# Changing a nanobody against J189

The target is the bacterial protein J189.

Target sequence: MRTLRALIARREALDAMRTQERNRLPVADAAVRAGIQAHLTHLEQAIQDIDAAIRQTIDDDPGLRRQGELLVSIPGLGDKTVAALLAYYGGPLRFESAKQAVAFAGLDPRQHQSGSSVRGKPRLSKVGHARLRKALYMPAMVATTRTAWGRALKVRLAAAGKPPMLILGAMMRKLLCVAYGVLKSGRPFDPSLHLVTG

Starting nanobody, numbered sequentially along the chain: QVQLQESGGGLVQAGGSLRLSCAASGSIISIRKMGWYRQAPGKQRELVAHSTKRGFPWYADSVKGRFTISRDNAKNTVYLQMNSLKPEDTAVYYCNAIGYADGDYTIDYWGQGTQVTVSS

Folding the sequences together gives this model.
Amino acid sequence: MRTLRALIARREALDAMRTQERNRLPVADAAVRAGIQAHLTHLEQAIQDIDAAIRQTIDDDPGLRRQGELLVSIPGLGDKTVAALLAYYGGPLRFESAKQAVAFAGLDPRQHQSGSSVRGKPRLSKVGHARLRKALYMPAMVATTRTAWGRALKVRLAAAGKPPMLILGAMMRKLLCVAYGVLKSGRPFDPSLHLVTG
Amino acid sequence: QVQLQESGGGLVQAGGSLRLSCAASGSIISIRKMGWYRQAPGKQRELVAHSTKRGFPWYADSVKGRFTISRDNAKNTVYLQMNSLKPEDTAVYYCNAIGYADGDYTIDYWGQGTQVTVSS
């Protein structure tokens, strides 16, 4: 778990560096352009190496490998999102419920604290919440438009009058709930729980 | 786009065997997982078995030991060998695939289904 989190954190740092250099390249003076391109080539290779290390770390751990196979059963989730979820929720279960797992990620809309004295449940740091939200954002977008179960959720919530941004937030929470449920039960995604009977 | 074509369903007596096939076409390199679901009249659709490109197969408890999923990657086809069939195995069997859509994101594909009827 510590190793997997470190690899994911490193990949994010390398990806940020790659983005920065890509943004610099079109406006770079000719004197520095070759250096930027060489650095981009290095960053591309480093990212490929980290992606291979992440896959190997999961494949070498029979428990994480099995959990990854379970998570892959959820339409919407790709390999990078599965790896991110394993980094935070993989291994022995640490929460009693999916609701606690959602709260840990900072995705529970009912977890508000106000006033001068704050009493709250343990949560990820601000950086940890951002990483989990980023990992779930695009899978949620894709799920609501391109998967049977996500379209079904979108239809139900739209019929209830929810605007698109609230639907997206609900889908992010639902993805995490479903992911944790799959890990807790040890059973793959069950579309009968999430699809309209047809 | 991925298209799934099931075949091999039919009527069989209890204790008998059937082999279902599901051939995938289209953007087949993107497929990560293929599997079989079933839906009996008046019941919810349930997962029967799945196989990933790199993983071991998974089976529902109700079919474990009787059904075998296998995959021919050269033909992009998944098979469900169903042995020791029981009347409760009567259902429409659907092929399902999960594949990449854009980069790292996945979507699901469904076949039209094939009827399996097991008479007592």
């Amino acid at each position: 778990m510590r190793t997997l989190r470190a690899l994911i954190a490193r990949r994010e740092a390398l990806d940020a560096m790659r983005t920065q250099e890509r943004n610099r390249l079109p406006v770079a003076d000719a004197a520095v352009r070759a250096g930027i391109q060489a650095h981009l080539t290095h960053l591309e290779q480093a990212i490929q190496d980290i992606d291979a290390a992440i896959r190997q770390t999961i494949d070498d751990d029979p428990g994480l490998r099995r959990q990854g196979e379970l998570l892959v059963s959820i339409p919407g989730l790709g390999d990078k999102t599965v790896a991110a979820l394993l980094a935070y929720y993989g291994g022995p279960l640490r929460f009693e419920s999916a609701k606690q797992a959602v709260a840990f990620a900072g995705l529970d809309p009912r977890q508000h604290q106000s006033g001068s004295s704050v009493r709250g449940k343990p949560r990820l740091s601000k950086v940890g919440h951002a990483r989990l939200r980023k990992a779930l954002y695009m899978p949620a977008m894709v799920a609501t438009t391109r998967t049977a179960w996500g379209r079904a959720l979108k239809v139900r919530l739209a019929a209830a009058g929810k605007p698109p941004m609230l639907i997206l937030g609900a889908m992010m929470r639902k993805l995490l709930c479903v992911a944790y449920g799959v890990l807790k039960s040890g059973r793959p995604f069950d579309p009968s729980l999430h699809l309209v009977t047809g | 786009q991925v298209q799934l074509q099931e075949s091999g369903g039919g009527l069989v007596q209890a204790g008998g065997s059937l082999r279902l096939s599901c051939a995938a076409s289209g953007s087949i390199i993107s497929i990560r997982k293929m599997g079989w679901y079933r839906q009996a009249p008046g019941k919810q659709r349930e997962l029967v078995a799945h196989s990933t490109k790199r993983g071991f197969p998974w089976y529902a408890d109700s079919v474990k030991g009787r059904f075998t999923i296998s995959r021919d990657n050269a033909k992009n086809t998944v098979y469900l060998q169903m042995n020791s069939l029981k009347p409760e195995d009567t259902a429409v069997y659907y092929c399902n695939a999960i594949g990449y859509a854009d980069g790292d994101y996945t979507i699901d594909y469904w076949g039209q289904g094939t009827q399996v009827t097991v008479s007592s």

All complexes here are computer models, and every binding outcome is a prediction drawn from them rather than a measurement.

## Y105I and T106N

Q: Gain, loss or no change from Y105I with T106N, relative to the template (the best design so far, here the starting nanobody)?

A: A large predicted loss. In the template's CDR3 loop, Tyr105 rests against target Met138, Pro139 and Val142. Binder Thr106 hydrogen-bonds to the backbone of target Gly76 and Leu77 and pairs its own backbone with Gly76. The mutant cannot be placed reliably on the target. Asparagine may fit that backbone poorly, but either change could be responsible.

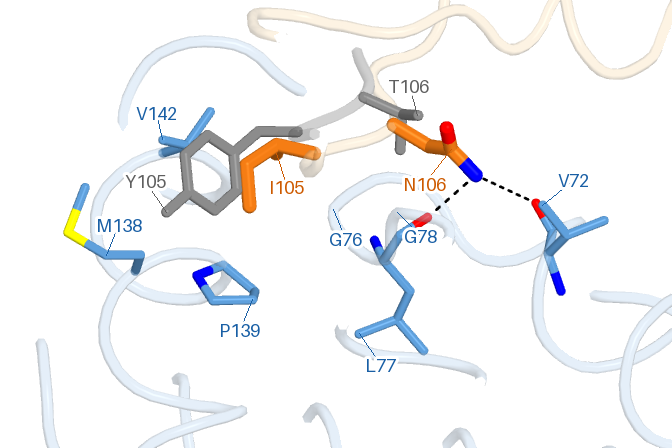
Y105I and T106N near target Gly76, Leu77, Met138, Pro139 and Val142, with old side chains gray, new ones orange and target residues blue. Here and below, any dashes link polar atoms that lie close in one sampled model; a bond that most other predictions lack is treated as absent in the text.

## T106I and D108F

Q: Can the T106I, D108F mutant out-bind the template?

A: No, it is predicted to fall far short. Isoleucine lacks the hydroxyl that binder Thr106 offers the target backbone. Phenylalanine replaces Asp108, which lies against target Pro75 and Thr147 and hydrogen-bonds to the backbone of Ala148. No dependable binding arrangement emerges, plausibly because both polar anchors become larger, hydrophobic groups.

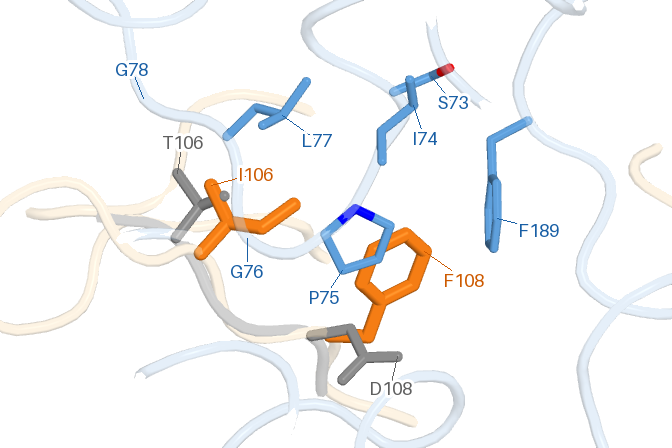
T106I and D108F, overlaid on the template's pose, near target Pro75, Gly76 and Leu77.

## Y105Q

Q: True or false: Y105Q weakens binding to the target.

A: False, binding is predicted to strengthen, and this mutant becomes the template. Binder Gln105 touches target Met138, Pro139 and Val142, just as tyrosine does. The patch evidently needs no aromatic ring. A slimmer, flexible side chain may settle there more easily, though the contacts alone do not explain the gain.

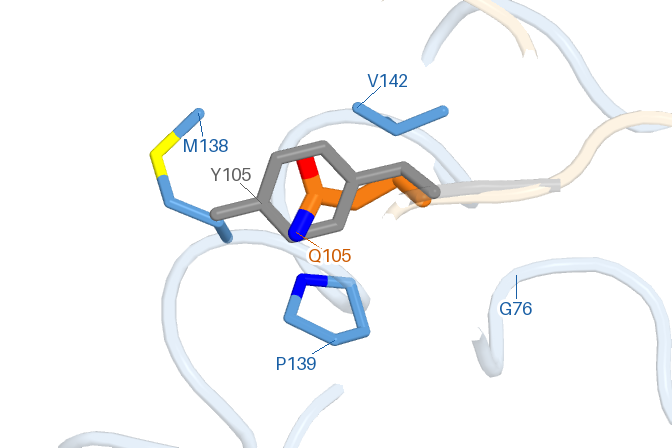
Y105Q beside target Met138, Pro139 and Val142.

## T52R

Q: What is the call on T52R: keep, cut or indifferent?

A: Cut; predicted binding worsens. Binder Thr52, in CDR2, sits against target Glu69 and hydrogen-bonds to it. Arginine might seem a natural partner for glutamate, yet it only grazes Glu69, and binder Phe56 loses its contact with that residue too. The long side chain probably cannot use a partner so close by.

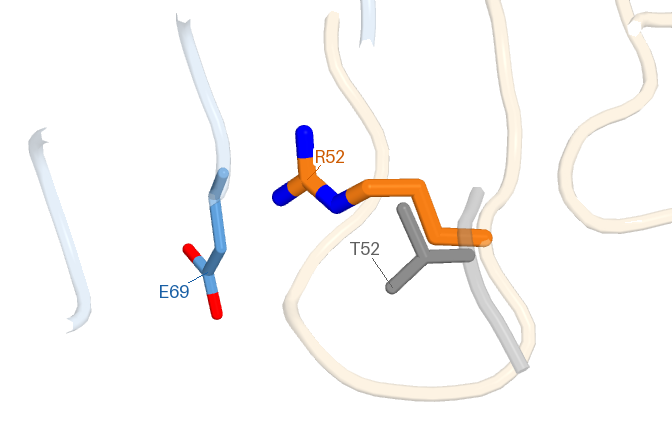
T52R beside target Glu69.

## P57I and I107V

Q: Do P57I and I107V together bring a gain, a loss or no change?

A: A predicted gain, and both enter the template. Binder position 57 has no lasting target contact as proline or isoleucine, while Val107 keeps isoleucine's contacts with target Arg146 and Thr147. Binder Phe56 now reaches target Leu70, and Lys33 leaves target Ser73. Replacing proline may let CDR2 adjust, but neither change can be credited alone.

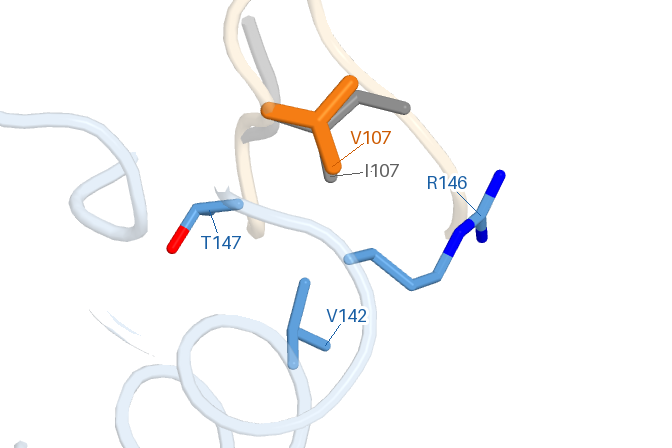
I107V near target Val142, Arg146 and Thr147.

## I98R

Q: Can the I98R mutant bind more tightly than the template?

A: No, it falls far short in the prediction. Binder Ile98, at the base of CDR3, nestles against target Ser73 and Pro75. With arginine there, the model finds no trustworthy placement for the nanobody. A long, charged side chain probably suits this close, uncharged contact poorly.

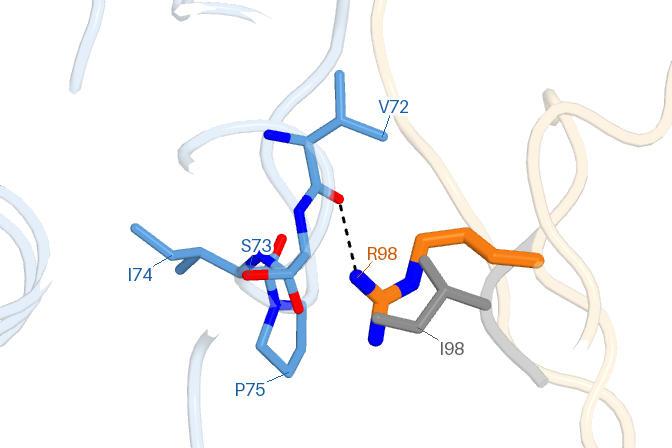
I98R near target Val72, Ser73, Ile74 and Pro75.

## Y100A and V107Y

Q: True or false: Y100A with V107Y makes a weaker binder.

A: True, it is predicted to be weaker. Binder Tyr100 hydrogen-bonds to target Asp79, whereas alanine makes no sustained contact. Binder Tyr107 keeps target Arg146 but trades Thr147 for Val142, and the salt bridge from binder Asp102 to target Arg146 disappears. The missing hydrogen bonds, the added bulk or both could account for the loss.

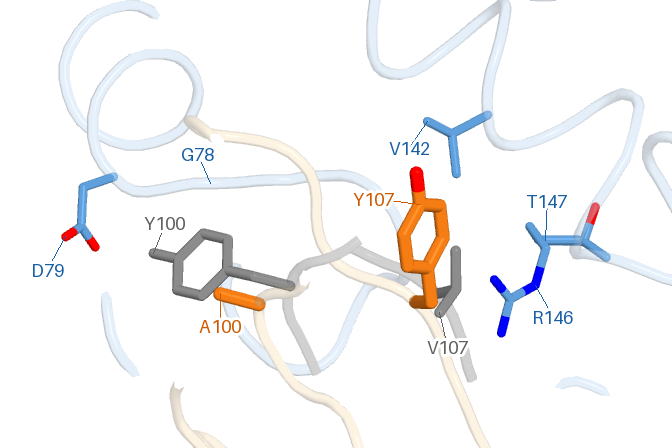
Y100A and V107Y near target Asp79, Val142, Arg146 and Thr147.

## T106I and D108K

Q: Keep, cut or indifferent on T106I with D108K?

A: Cut; predicted binding worsens greatly. Binder position 106 again loses the hydroxyl facing target Gly76 and Leu77. Lysine at 108 reverses the charge and cannot accept a hydrogen bond from the backbone of target Ala148. No reliable complex results. T106I is shared with the earlier D108F mutant, which makes it a suspect, but both mutants also give up Asp108.

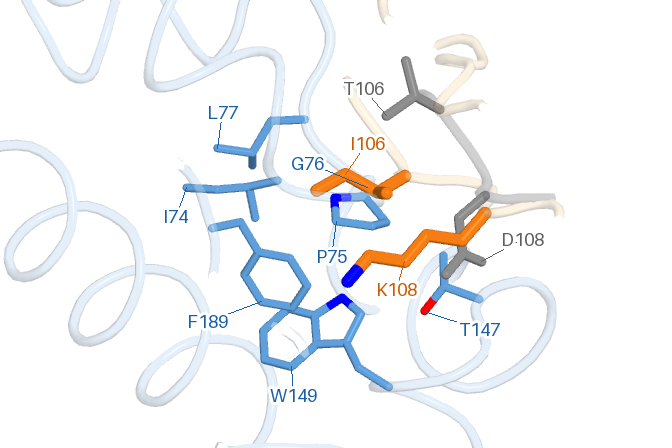
T106I and D108K, overlaid on the template's pose, near target Pro75, Gly76, Leu77 and Thr147.

## R32P and D104S

Q: Gain, loss or no change from R32P with D104S?

A: A predicted loss. Binder Asp104 hydrogen-bonds along the target backbone from Gly78 to Thr81. Its carboxylate likely suits the exposed amide groups at the start of a target helix, and the shorter serine merely brushes this stretch. In CDR1, Pro32 still touches target Val72 but lacks arginine's salt bridge to Asp79 and hydrogen bond to Leu77. Both changes remove polar links, so their shares are uncertain.

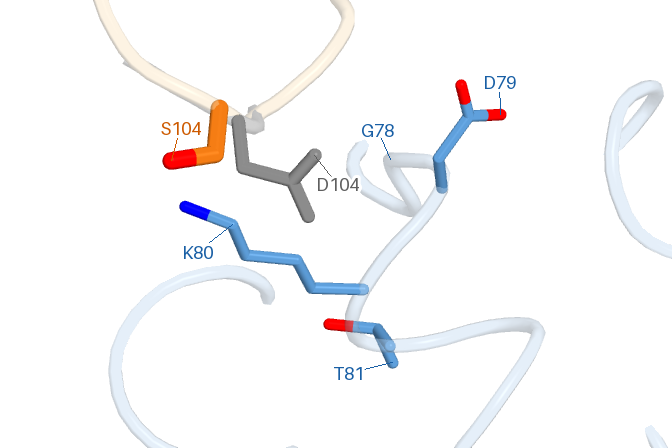
D104S beside target Gly78, Asp79, Lys80 and Thr81.

## Q105D and V107I

Q: Can the Q105D, V107I mutant outdo the template?

A: No, its modelled binding falls short. Binder Asp105 keeps only Val142 of the target patch that glutamine covers, and Ile107 touches target Arg146 but not Thr147. Next door, binder Asp104 loses its bonds to the backbone of target Gly78 and Thr81 and sits near the like charge of Asp79. The pair seems to nudge the loop out of position.

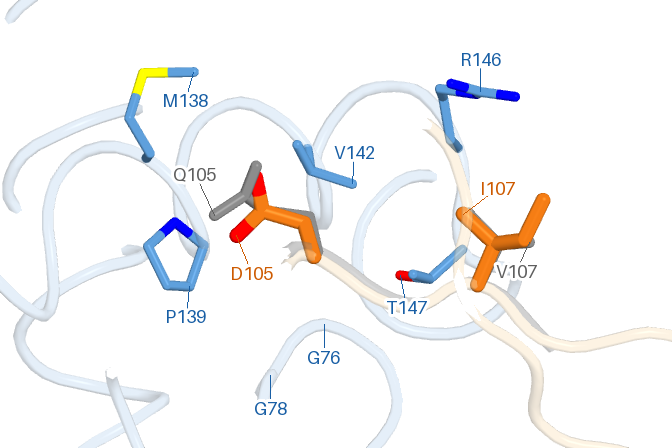
Q105D and V107I near target Met138, Pro139, Val142, Arg146 and Thr147.

## K33A and G99V

Q: True or false: K33A with G99V weakens binding.

A: False, predicted binding is stronger, and both changes join the template. Neither binder position holds a steady target contact before or after, so the effect is probably indirect, perhaps through loop shape. Binder Arg32 gains a salt bridge to target Glu69, and binder His50 and Tyr100 settle against target Ser73 and Asp79, respectively. The Arg32 bond to target Leu77 and the Asp102 bridge to target Arg146 are lost.

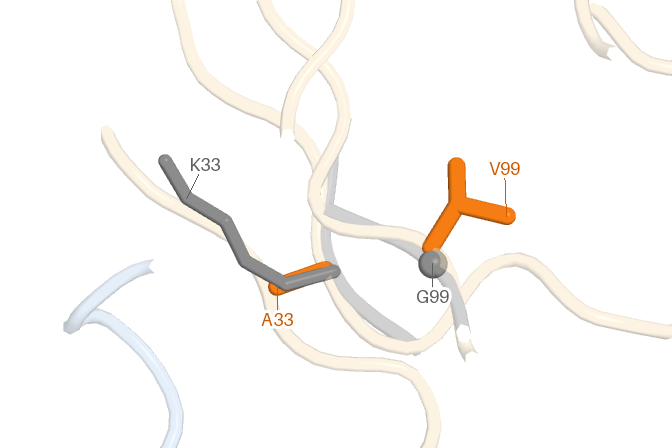
K33A and G99V, with no target residue close enough to be drawn.

## T106S

Q: What is the call on T106S: keep, cut or indifferent?

A: Indifferent; predicted binding is about flat, so the template keeps threonine. Binder Ser106 preserves the hydrogen bonds to the backbone of target Gly76 and Leu77, though it no longer presses against Leu77. Binder Arg32 also loses its bridge to target Glu69. This suggests that threonine's hydroxyl matters more than its methyl group.

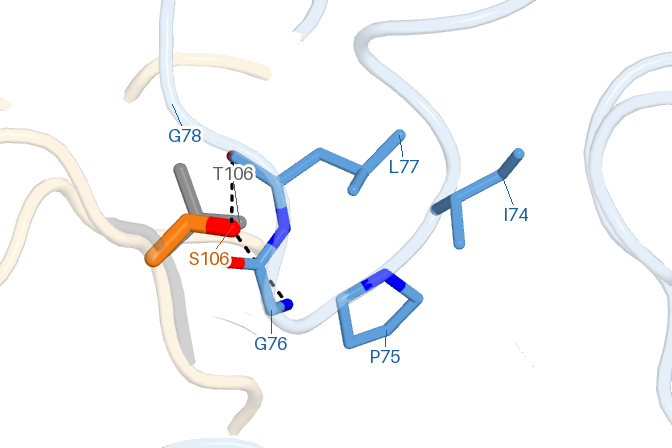
T106S beside target Gly76, Leu77 and Gly78.

## T52I and T106A

Q: Is T52I with T106A a gain, a loss or no change?

A: A large predicted loss. Binder Ile52 touches target Glu69 without threonine's hydrogen bond, and binder Arg32 and Arg54 lose their salt bridges to Glu69. Binder Ala106 retains only the backbone pairing with target Gly76. Given that serine is tolerated at 106, the missing hydroxyls are a likely cause, although their effects cannot be separated.

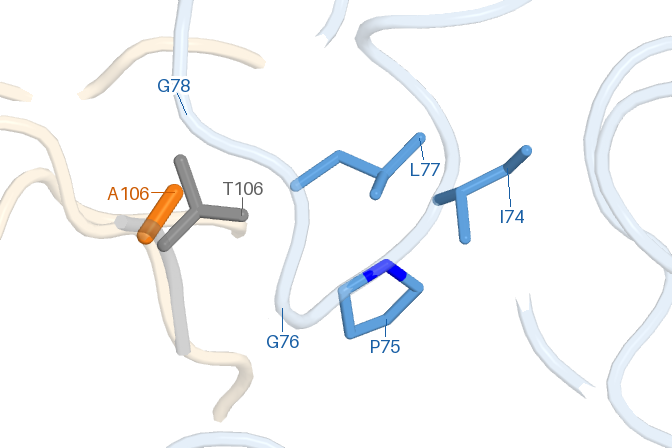
T106A beside target Gly76, Leu77 and Gly78.

## F56Y

Q: Can the F56Y mutant out-bind the template?

A: No, the prediction is roughly a tie, and phenylalanine stays. Binder Phe56 lies across target Arg66, Glu69 and Leu70, and tyrosine keeps the contacts with Glu69 and Leu70. The ring appears to do the work, since the added hydroxyl finds no hydrogen-bond partner on the target.

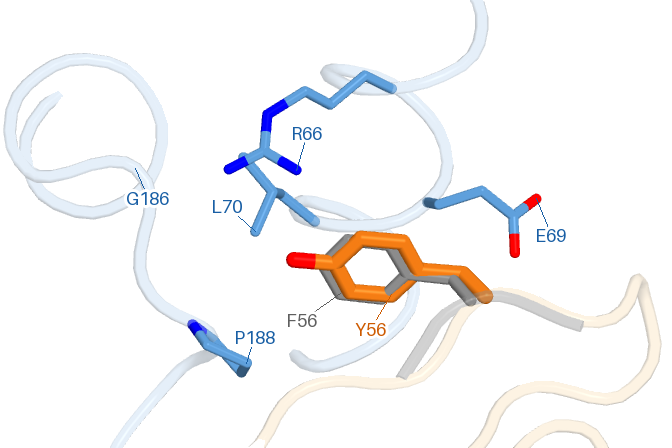
F56Y near target Arg66, Glu69 and Leu70.

## Q105D and V107I with Ala33 and Val99

Q: True or false: Q105D with V107I weakens binding now that the template carries Ala33 and Val99.

A: False; predicted binding barely shifts, and the template stands. This time binder Asp105 covers target Met138, Pro139 and Val142, and Ile107 reaches Thr147 as well as Arg146. Binder Asp104 again loses its bonds to target Gly78 and Thr81, but the fuller packing may compensate. The same changes can fare differently in a different background.

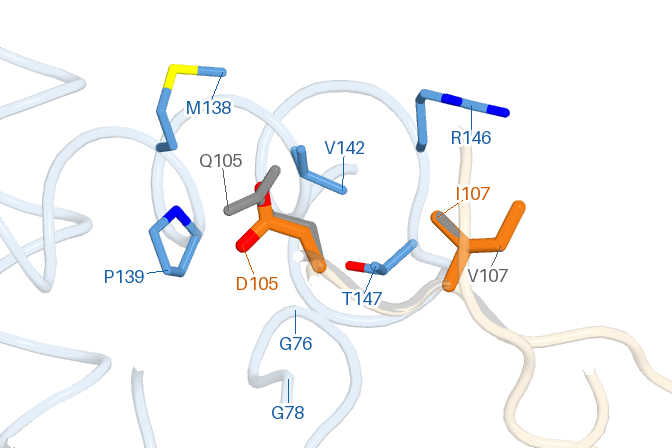
Q105D and V107I near target Gly78, Met138, Pro139, Val142, Arg146 and Thr147.

## T52V and T106L

Q: Keep, cut or indifferent on T52V with T106L?

A: Cut; modelled binding is far worse. Binder Val52 touches target Glu69 and Val72, while Leu106 touches target Val72 and Leu77 and pairs its backbone with Gly76 and Leu77. Yet neither side chain can hydrogen-bond. The salt bridges from binder Arg32 and Arg54 to target Glu69 vanish, as does the pairing of binder Asp104 with target Gly78. Extra hydrophobic contact apparently cannot replace these polar links.

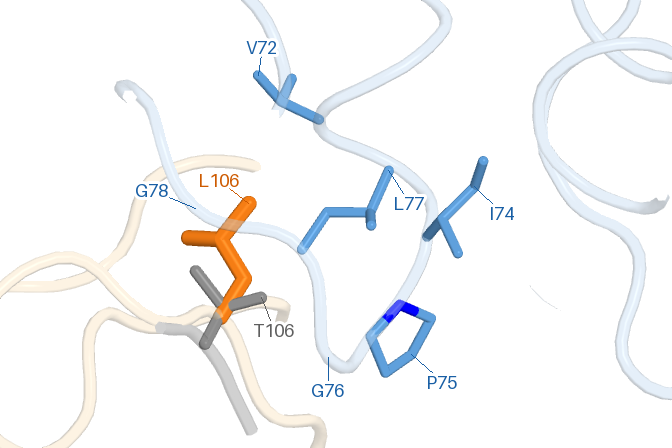
T106L near target Val72, Gly76, Leu77 and Gly78.

## I98V and D108I

Q: Gain, loss or no change from I98V with D108I?

A: A large predicted loss. The shorter binder Val98 leaves target Pro75 and only skims Val72. Binder Ile108 still meets Pro75 but loses aspartate's contact with target Thr147 and hydrogen bond to Ala148. Although binder Thr106 is unchanged, it no longer presses on target Leu77. The base of CDR3 seems to loosen, through either change or both.

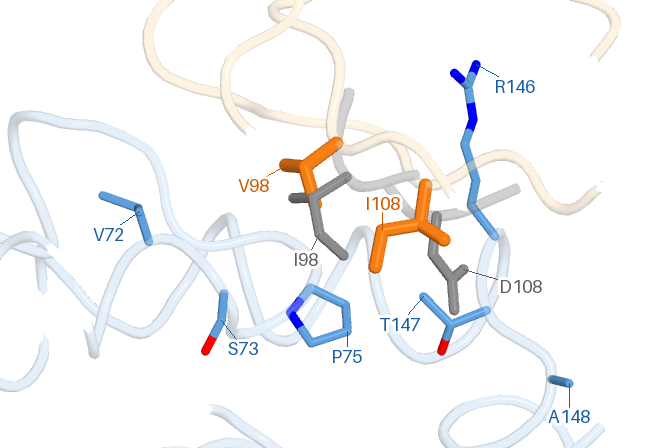
I98V and D108I near target Val72, Pro75, Thr147 and Ala148.

## R32L

Q: Can the R32L mutant bind better than the template?

A: No, it is predicted to tie, so arginine remains. Binder Leu32 keeps the contact with target Val72 but gives up the salt bridges to Glu69 and Asp79. Those bridges may contribute little overall, as often happens when charges are exposed to water.

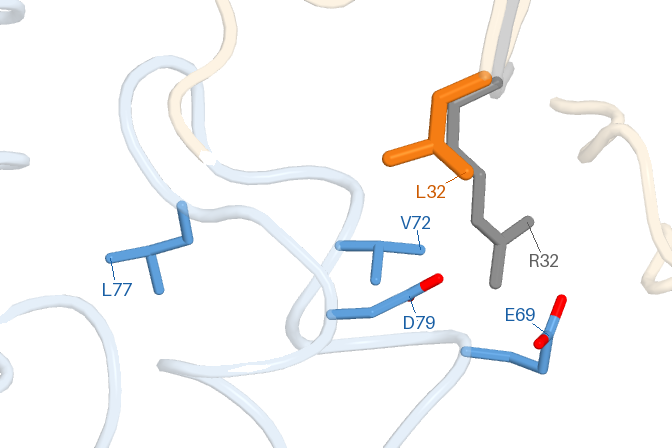
R32L near target Glu69, Val72, Leu77 and Asp79.

## The best design and what J189 wants

The best design carries K33A, P57I, G99V, Y105Q and I107V. It is predicted to bind far better than the starting nanobody, and its interface is modelled with confidence.

Final sequence: QVQLQESGGGLVQAGGSLRLSCAASGSIISIRAMGWYRQAPGKQRELVAHSTKRGFIWYADSVKGRFTISRDNAKNTVYLQMNSLKPEDTAVYYCNAIVYADGDQTVDYWGQGTQVTVSS

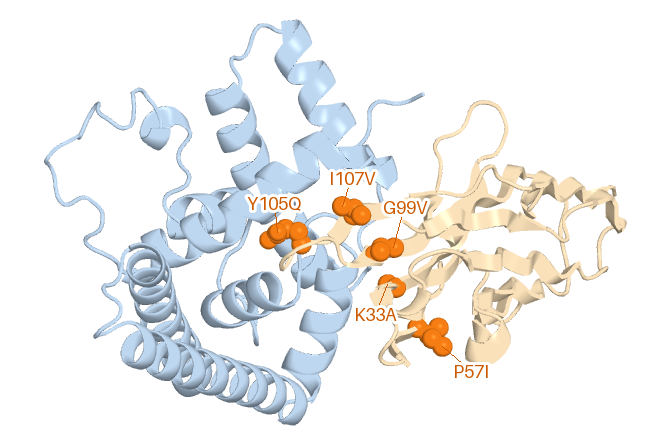
The whole final complex, with the target pale blue, the binder pale orange and side chains that differ from the start as orange spheres.

The predictions favor a CDR3 that hydrogen-bonds to the target backbone. That means a small hydroxyl side chain at binder position 106, threonine or serine, facing target Gly76 and Leu77. It also means Asp104 against target Gly78 to Thr81 and Asp108 against target Ala148, although these aspartates are changed only in pairs.

Around those anchors, the models favor binder Ile98 on target Pro75, Tyr100 on target Asp79, Gln105 on the target's Met138, Pro139 and Val142 patch, and a compact aliphatic residue at 107 by target Arg146. In CDR2, they favor Thr52 bonded to target Glu69, with phenylalanine or tyrosine at 56. Binder position 32 accepts arginine or leucine against target Val72. Binder Tyr37, Leu47, Trp58 and Trp110 cover the target's Pro188 and Pro191, but their preferences are untested.

The predictions argue against arginine at binder positions 52 and 98, and against trading the polar anchors at 52, 106 and 108 for hydrophobic side chains. Positions without steady target contact, such as 33, 57 and 99, are worth exploring, since changes there accompany predicted gains.